# Binder side chains at the interface with a Bacteroidales lipocalin-like protein

The target is a lipocalin-like domain-containing protein from Bacteroidales.

Target sequence: MNFKGSHVLLLFFLSNLLFLSCSDDKDILKLDAESLKQTSWSGQHIESYNGGENVLYSEVGIIFYTTETGRYDLKYETDVDPSITEFEYFVDGKLLFIKNNISLGGYWLLIEKSKDKMVLEQSSGGEYSYKATLILERRH

Starting binder sequence: DEYYEMLEQIILPPAMMIVGDEDKAKKLTEDFLDWVFKTTGMSPEELFGRISLFKEKFQEYVNKIQ

Computed backbone of the complex, before any changes:
């Protein structure tokens, strides 16, 4: 699973790169598990590999069942059926951590939020330049 | 093989998150690829056409070796 060192480095790296100006006093970027539970979201999952040389698109659905659990589905263009994964998660400020998972696992940073929309990003620098984006709209 | 390299690129980031070391992540990726080709009987091109399945197999592999 995860190591303490890896989590600390990723959190430190993300928080150092993503300081936002408070020029828009209505934009408080924050996740709250009580607000997420029993909500359903759909949208796009965009993965950029090797510095953007390869980009993959998938349709994504995410249901947050409880304050600690949920389910997501992913479907790439060529897939016959979506993959479905149950997951555990927690939130901390602008961060969403999805546990025990290959596809959406790891730390996601909230970069945009409104009543019915969330945009989250995940990245790792260095030799394996990777970035993923979740563009989510609330399902009703 | 172009498809082999694409599959490798897809697995390297999650492998890095698991092991936290570049050499170990590459080894984990190579070991997984050998396992998934043998287990599924699918070519790199066939697996690239089913990326969701490919990623599910990686999760299965990681679960087995832990």
């Amino acid at each position: 699973m995860n190591f303490k060192g890896s989590h600390v480095l990723l959190l430190f790296f993300l928080s150092n790169l993503l300081f936002l100006s408070c020029s828009d006093d209505k934009d408080i970027l924050k996740l709250d598990a009580e607000s997420l539970k029993q909500t359903s979201w759909s949208g796009q999952h965009i993965e950029s590999y090797n510095g953007g040389e390869n980009v993959l698109y998938s349709e994504v659905g995410i249901i947050f069942y409880t304050t600690e659990t949920g389910r997501y589905d992913l479907k790439y263009e060529t897939d016959v059926d979506p993959s479905i994964t149950e997951f555990e998660y927690f939130v901390d400020g602008k961060l969403l951590f999805i546990k025990n998972n290959i596809s959406l696992g790891g730390y996601w940073l909230l970069i945009e939020k409104s009543k019915d929309k969330m945009v989250l990003e995940q990245s790792s620098g260095g030799e394996y330049s990777y970035k993923a984006t979740l563009i989510l709209e609330r399902r009703h | 093989d172009e498809y082999y390299e694409m599959l490798e690129q897809i697995i390297l980031p999650p492998a890095m998150m698991i092991v936290g070391d570049e050499d170990k992540a590459k080894k984990l990726t190579e070991d997984f690829l050998d396992w998934v080709f043998k287990t599924t009987g699918m070519s790199p091109e066939e697996l690239f056409g089913r990326i969701s399945l490919f990623k599910e197999k990686f999760q299965e592999y990681v679960n087995k070796i832990q």

All structures here are computational predictions, and all outcomes come from scoring their interfaces rather than from measurement.

## Helix 4 and neighbouring positions

Round 1 gives the starting binder tyrosine in place of Lys55 and isoleucine in place of Val62, both in helix 4. Lys55 forms a salt bridge with target Glu47, hydrogen-bonds to target Tyr76 and rests against target Ser103, while Val62 only grazes target Ile102. The variant is predicted to bind far worse and cannot be placed reliably on the target. Loss of the charge pair is a likely cause, although the two changes are not separated.

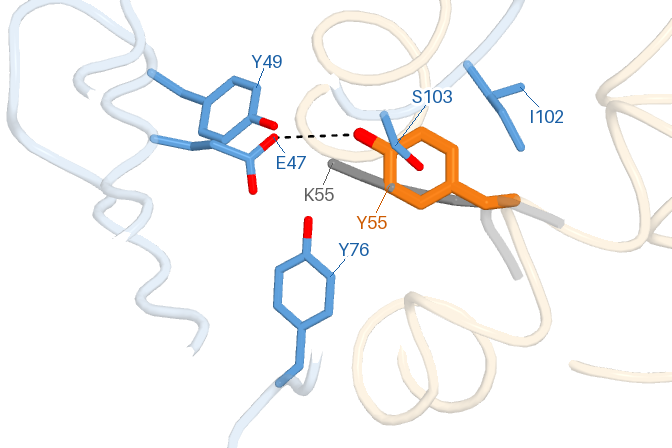
Tyrosine (orange) in place of binder Lys55 (gray), with target residues including Glu47, Tyr76 and Ser103 in blue. Only one of the repeated predictions is pictured each time, with dashes for its possible hydrogen bonds; only those that persist from model to model count as bonds in the text.

Round 2 puts tryptophan in place of Ser52, a helix 4 residue that hydrogen-bonds to target Asp79. The result scores far below the parent. No dependable binding mode emerges, probably because the indole is too large to stand in for a small hydroxyl beside the carboxylate.

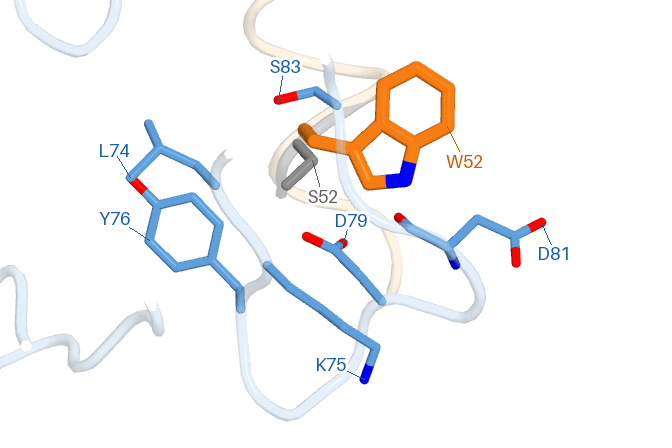
Tryptophan in place of binder Ser52, near target Leu74, Tyr76 and Asp79.

In round 3, tyrosine in place of Ser52 alters the same partner of target Asp79. This change is predicted to be strongly deleterious, and the binder's position is again uncertain. Tyrosine retains a hydroxyl, but its ring presumably holds that group too far out to reproduce the serine's bond.

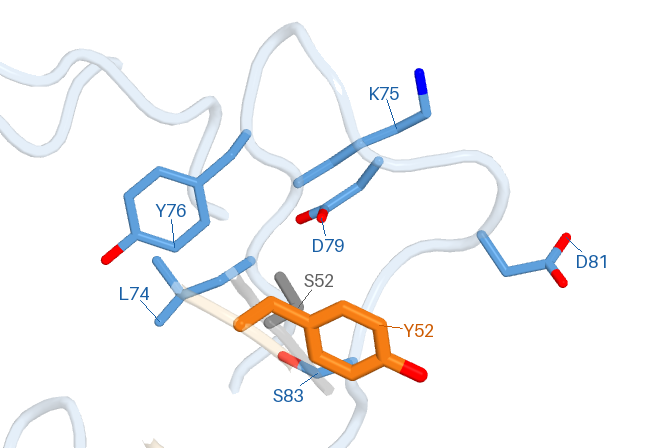
Tyrosine in place of binder Ser52, near target Leu74, Tyr76 and Asp79.

Round 4 combines serine in place of Gly20, a loop residue with no consistent target contact, and methionine in place of Gln59. From helix 4, Gln59 lies against target Ile102 and hydrogen-bonds to its backbone. The pair scores below the parent. Ser20 finds no steady partner, and Met59 keeps the packing without the hydrogen bond. Binder Lys55 gains contact with target Ile102, while binder Glu56 leaves target Ser83. Methionine may offer too little in exchange for the lost bond, though the loop change could also contribute.

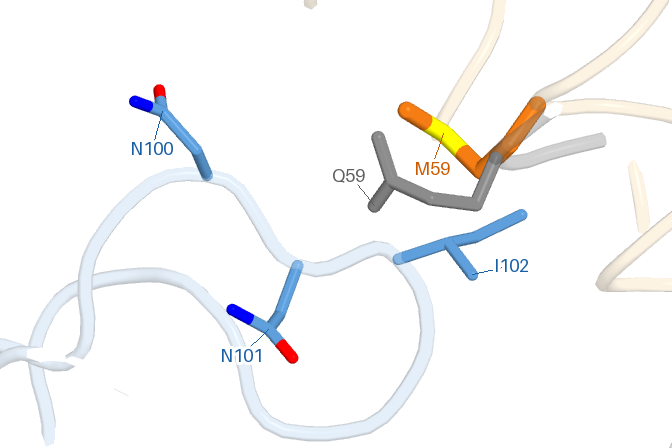
Methionine in place of binder Gln59, with target Asn100, Asn101 and Ile102.

Round 5 introduces asparagine in place of Glu22 and phenylalanine in place of Gln59, the partner of target Ile102. Glu22, in helix 2, touches target Tyr128 and sits near the like charge of target Glu127. This design is predicted to bind better and becomes the parent. Asn22 contacts both of those target residues and hydrogen-bonds to Glu127, while Phe59 spreads across target Asn101, Ile102 and Ser103. The binder shifts, drawing its Pro14 and Phe58 off target Ile102 and settling its Lys55 against target Tyr76. Relief of repulsion, broader packing by the ring, or both could explain the gain.

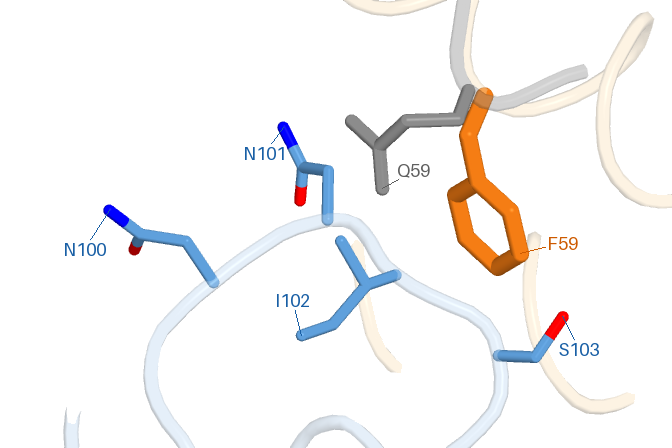
Phenylalanine in place of binder Gln59, with target Asn101, Ile102 and Ser103.

Round 6 tests methionine in place of Pro13, leucine in place of Gly49 and arginine in place of Glu56. Pro13, in helix 1, sits against target Tyr49 and Tyr130. The backbone of Gly49, in helix 3, hydrogen-bonds to target Thr78, and Glu56 touches target Ser83. Predicted binding is much worse, with no trustworthy placement. Larger side chains may crowd close-fitting sites, but no single change can be blamed.

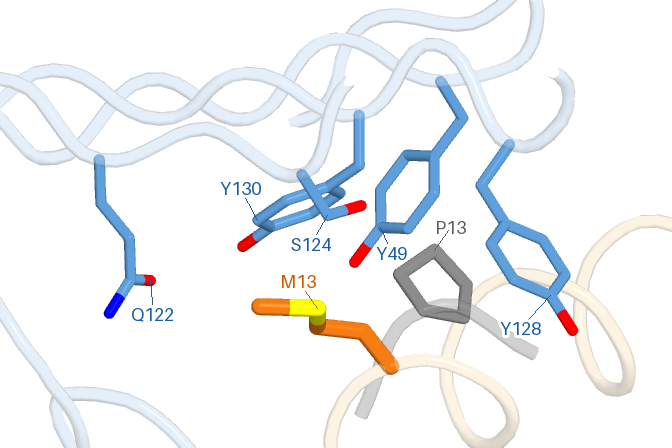
Methionine in place of binder Pro13, near target Tyr49, Tyr128 and Tyr130.

Round 7 has lysine in place of Arg50, a loop residue that brushes target Thr78 and Asp79, and leucine in place of Phe59, which covers target Asn101 to Ser103. It scores far below the parent. Lys50 keeps the marginal contacts, but Leu59 has no lasting hold on the target. The binder moves: its Phe58 regains target Ile102, while its Ile51, Lys55 and Glu56 each lose an interaction. Leucine probably lacks the reach and flat face that suit this target loop.

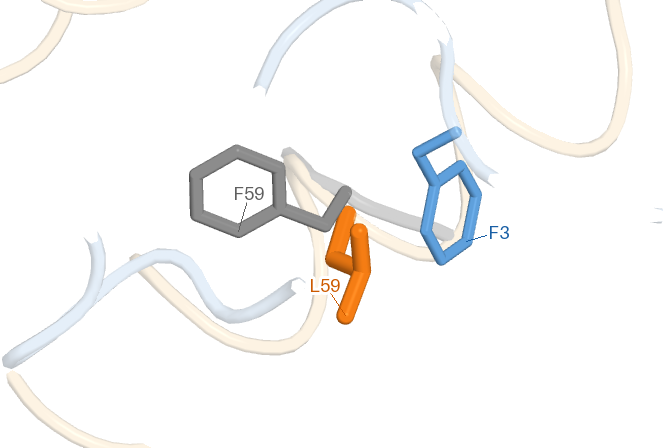
Leucine in place of binder Phe59, with the old binder laid onto the new pose and target Phe3 drawn.

Round 8 sets aspartate in place of Ile51 and alanine in place of Ser52. Ile51 nestles against target Leu56 and Tyr76, and both backbones, along with the serine hydroxyl, hydrogen-bond to target Asp79. Together the changes are predicted to be highly deleterious. The model yields no reliable complex, plausibly because a negative charge enters a hydrophobic patch near target Asp79 just as the hydroxyl is removed.

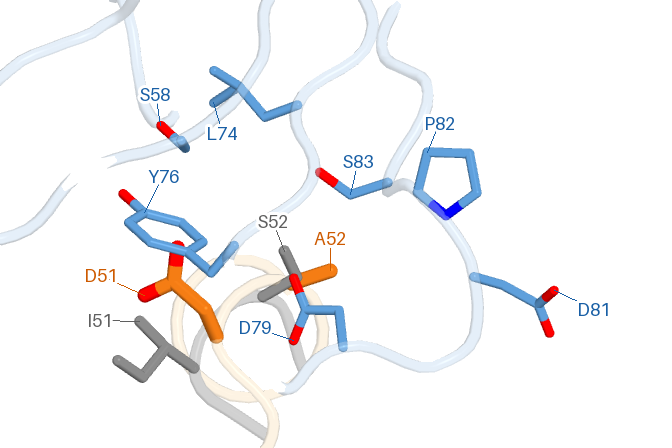
Aspartate in place of binder Ile51 and alanine in place of Ser52, laid onto the parent's pose near target Tyr76 and Asp79.

Round 9 uses aspartate in place of Lys55, the partner of target Glu47 and Tyr76. With this single change the binder is predicted to bind far worse, and its placement is unresolved. The short acidic side chain likely turns attraction to target Glu47 into repulsion.

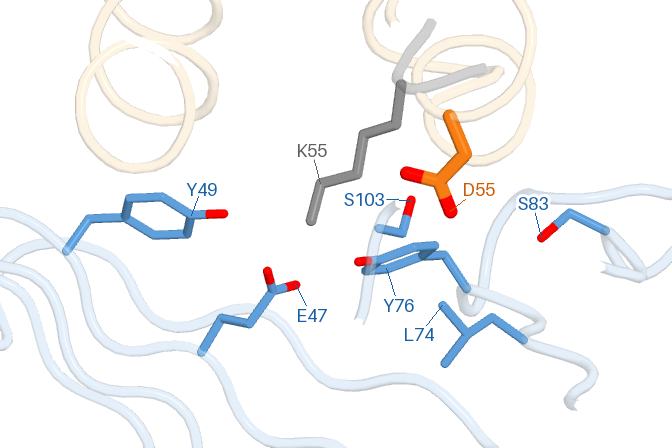
Aspartate in place of binder Lys55, laid onto the parent's pose near target Glu47 and Tyr76.

## Helix 1, with sites in and between helices 3 and 4

Round 10 brings arginine in place of Leu12, which leans on target Tyr128 from helix 1, and methionine in place of Phe48, which skims target Thr78 from helix 3. The combination is predicted to be roughly neutral, and the parent is kept. Arg12 retains target Tyr128 and adds a salt bridge to target Glu127, while the Met48 backbone hydrogen-bonds to target Thr78. These gains may be offset at binder Asn22, which loses its bond to target Glu127 and its contact with target Tyr128.

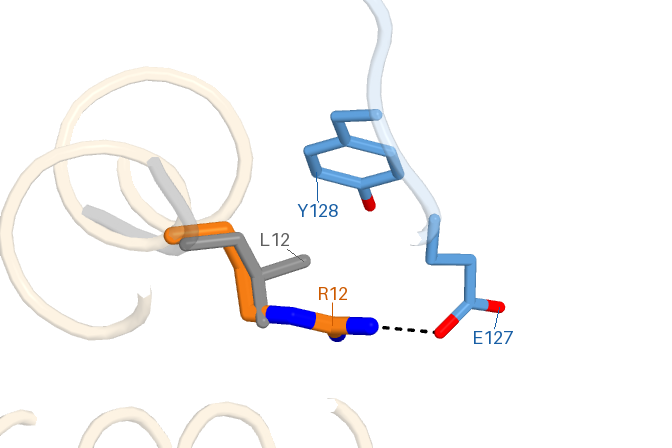
Arginine in place of binder Leu12, with target Glu127 and Tyr128.

Round 11 pairs tyrosine in place of Leu12, beside target Tyr128, with methionine in place of Lys55, which bonds to target Glu47 and Tyr76. The variant scores far below the parent and has no well-defined binding mode. Methionine approximates lysine's length without its charge, so the missing amino group is the likelier cause, although Tyr12 is not tested alone.

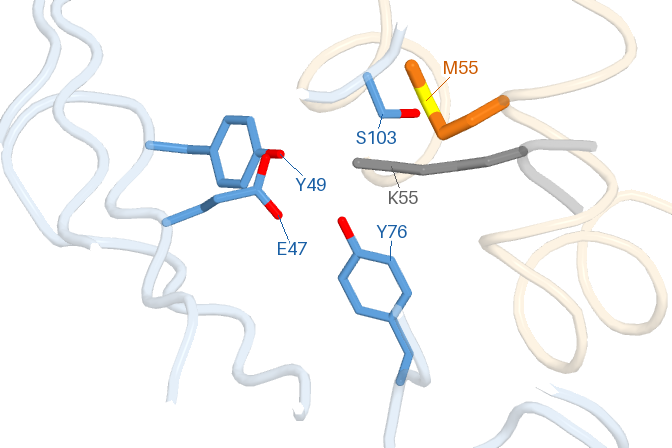
Methionine in place of binder Lys55, near target Glu47 and Tyr76.

In round 12, the binder receives methionine in place of Gln9, a helix 1 residue that hydrogen-bonds to target Asn54. The change is predicted to be beneficial and is carried forward. Met9 gives up the bond and lies against target Tyr49 and Asn54. Nonpolar packing beside the aromatic ring appears to be worth more here than the polar contact.

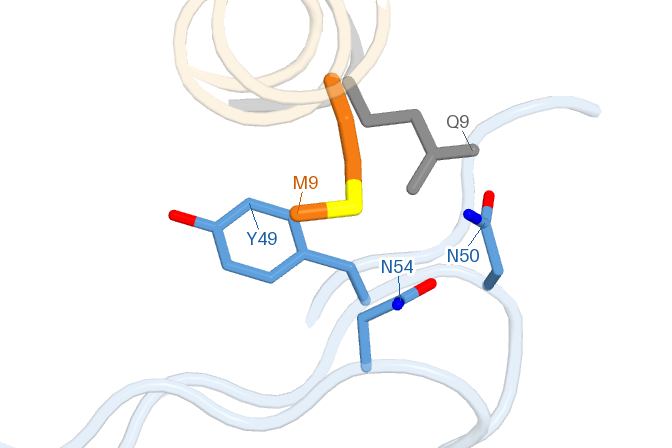
Methionine in place of binder Gln9, with target Tyr49, Asn50 and Asn54.

Round 13 puts glutamate in place of that Met9 and glycine in place of Ser52, which in this parent hydrogen-bonds to target Asp79 and the backbone of target Leu74. The design is predicted to bind much worse. Glu9 still touches target Tyr49 and Asn54 and adds hydrogen bonds to target Asn50 and Asn54, whereas Gly52 keeps only the backbone bond to target Asp79. The lost hydroxyl, glycine's poor helix propensity and the cost of desolvating glutamate could each contribute.

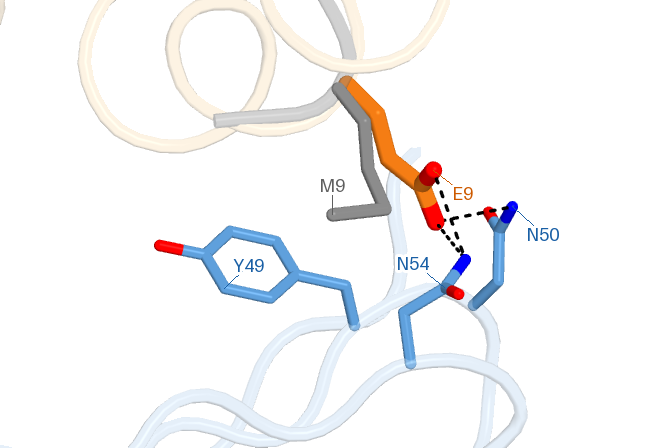
Glutamate in place of binder Met9, with target Tyr49, Asn50 and Asn54.

Round 14 joins arginine in place of Leu12, next to target Tyr128, to proline in place of Lys55, which engages target Glu47 and Tyr76. The predicted effect is severely deleterious, and no convincing complex forms. Since Arg12 is tolerated in round 10, suspicion falls on proline, which removes the salt bridge and may distort helix 4.

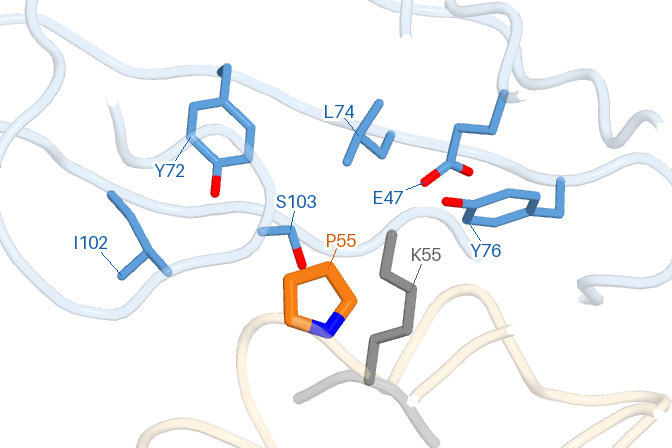
Proline in place of binder Lys55, laid onto the parent's pose near target Glu47 and Tyr76.

Round 15 tries asparagine in place of Arg50, lightly touching target Thr78 and Asp79, and proline in place of Glu56, which meets target Ser83. This variant scores below the parent. Binder Asn50 remains peripheral, and Pro56 loses target Ser83 and merely grazes target Ser103. Binder Ser52 gains a hydrogen bond to the backbone of target Asp81, but binder Met17 and Lys55 lose packing against target Gln122 and Tyr76, respectively. Proline may unsettle the seating of helix 4.

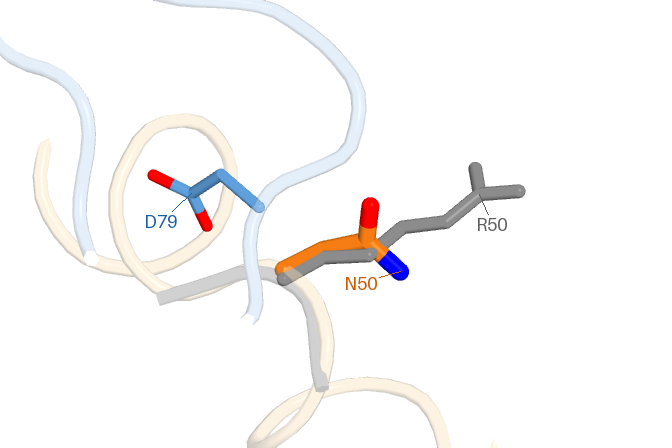
Asparagine in place of binder Arg50, with target Asp79.

## The target loop around Glu127 and the edge at Thr78

Round 16 makes three changes: phenylalanine in place of Leu12, valine in place of Ile18 and glutamate in place of Asn22. Leu12 contacts target Tyr128, Ile18 contacts target Asn101, and Asn22 by now only just reaches target Glu127 and Tyr128. The design scores above the parent and replaces it. Phe12 extends over target Gly126, Glu127 and Tyr128, while Val18 nearly loses target Asn101. Glu22 touches target Gly126 and hydrogen-bonds to the backbone of target Glu127, despite the like charges. Binder Met9 gains target Tyr128, whereas binder Phe48 loses a backbone bond to target Thr78 and binder Lys55 loses packing against target Tyr76. Fuller coverage of the loop probably outweighs these costs, though no change is isolated. The return of Glu22 also cautions against crediting round 5 to charge relief.

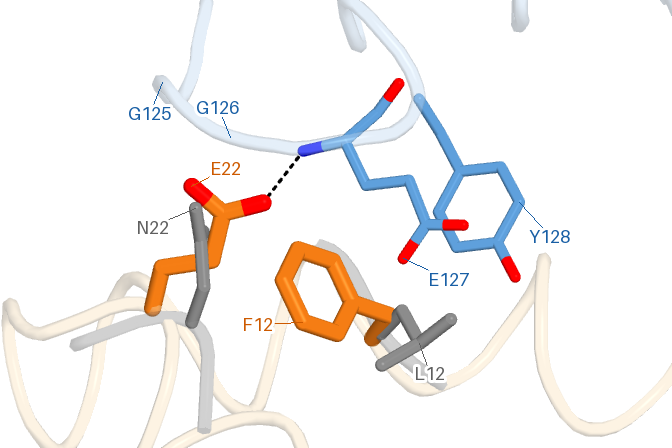
Glutamate in place of binder Asn22 and phenylalanine in place of Leu12, with target Gly125 to Tyr128.

Round 17 examines valine in place of Phe48, which makes only glancing contact with target Thr78. It scores about level with the parent and is not retained. Val48 is just as marginal, suggesting that the ring adds little to the interface.

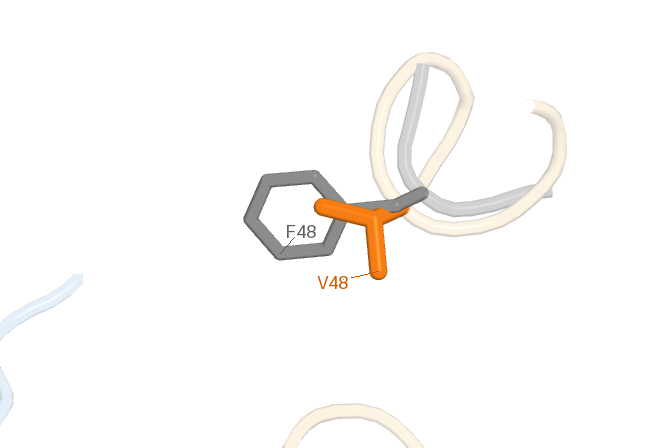
Valine in place of binder Phe48, with no target residue near enough to be drawn.

Round 18 has leucine in place of Met16 and serine in place of Met17, both in helix 1. Met16 brushes target Ser124 to Gly126, and Met17 rests on target Gln122, Ser124 and Tyr130. The pair is predicted to be about neutral, so the parent stands. Leu16 stays at the fringe and Ser17 makes no regular contact. Binder Glu22 gains a hydrogen bond to the backbone of target Gly126 and escapes the charge of target Glu127, which may compensate for the lost packing.

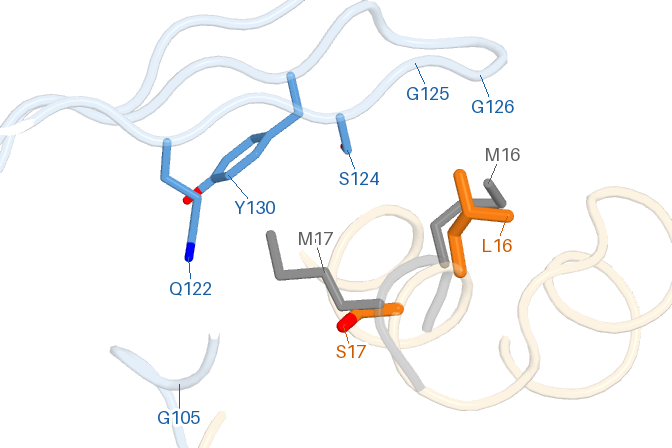
Serine in place of binder Met17 and leucine in place of Met16, near target Gln122, Ser124, Gly126 and Tyr130.

## The interface as a whole

The best design comes from round 16 and is predicted to bind far better than the starting binder, with a confidently modelled interface. It differs from the start at Met9, Phe12, Val18 and Phe59.

Final binder sequence: DEYYEMLEMIIFPPAMMVVGDEDKAKKLTEDFLDWVFKTTGMSPEELFGRISLFKEKFFEYVNKIQ

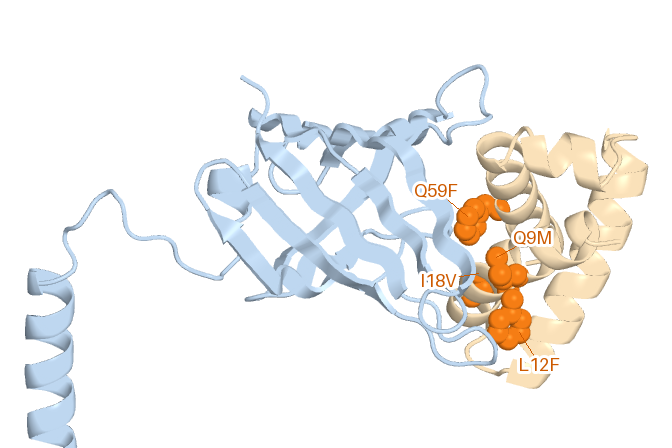
The final complex, with the target pale blue, the binder pale orange and the side chains that differ from the start as orange spheres.

The predictions favor two polar anchors on binder helix 4: lysine at 55 for target Glu47 and Tyr76, and serine at 52 for target Asp79. Every variant altering either scores far below its parent. Nearby, the best design keeps hydrophobic Ile51 against target Leu56 and Tyr76, Gly49 at target Thr78 and, on helix 1, compact Pro13 against target Tyr49 and Tyr130, although these three are only changed in combinations.

Around the anchors, the predictions favor broad nonpolar contact: methionine at binder position 9 beside target Tyr49, and phenylalanine at 12 and 59 over the target loops bearing Tyr128 and Ile102. Of these, only the methionine's benefit is isolated. Binder positions 16, 17 and 48 appear tolerant. Position 22 accepts asparagine or glutamate near target Glu127, which also forms a salt bridge with binder Lys26 in the final model.

The predictions disfavor losing the positive charge at binder position 55 or putting a bulky ring at 52. On the weaker evidence of combined changes, they also disfavor removing the hydroxyl at 52, acids at 9 or 51, leucine or methionine at 59, and proline within helix 4.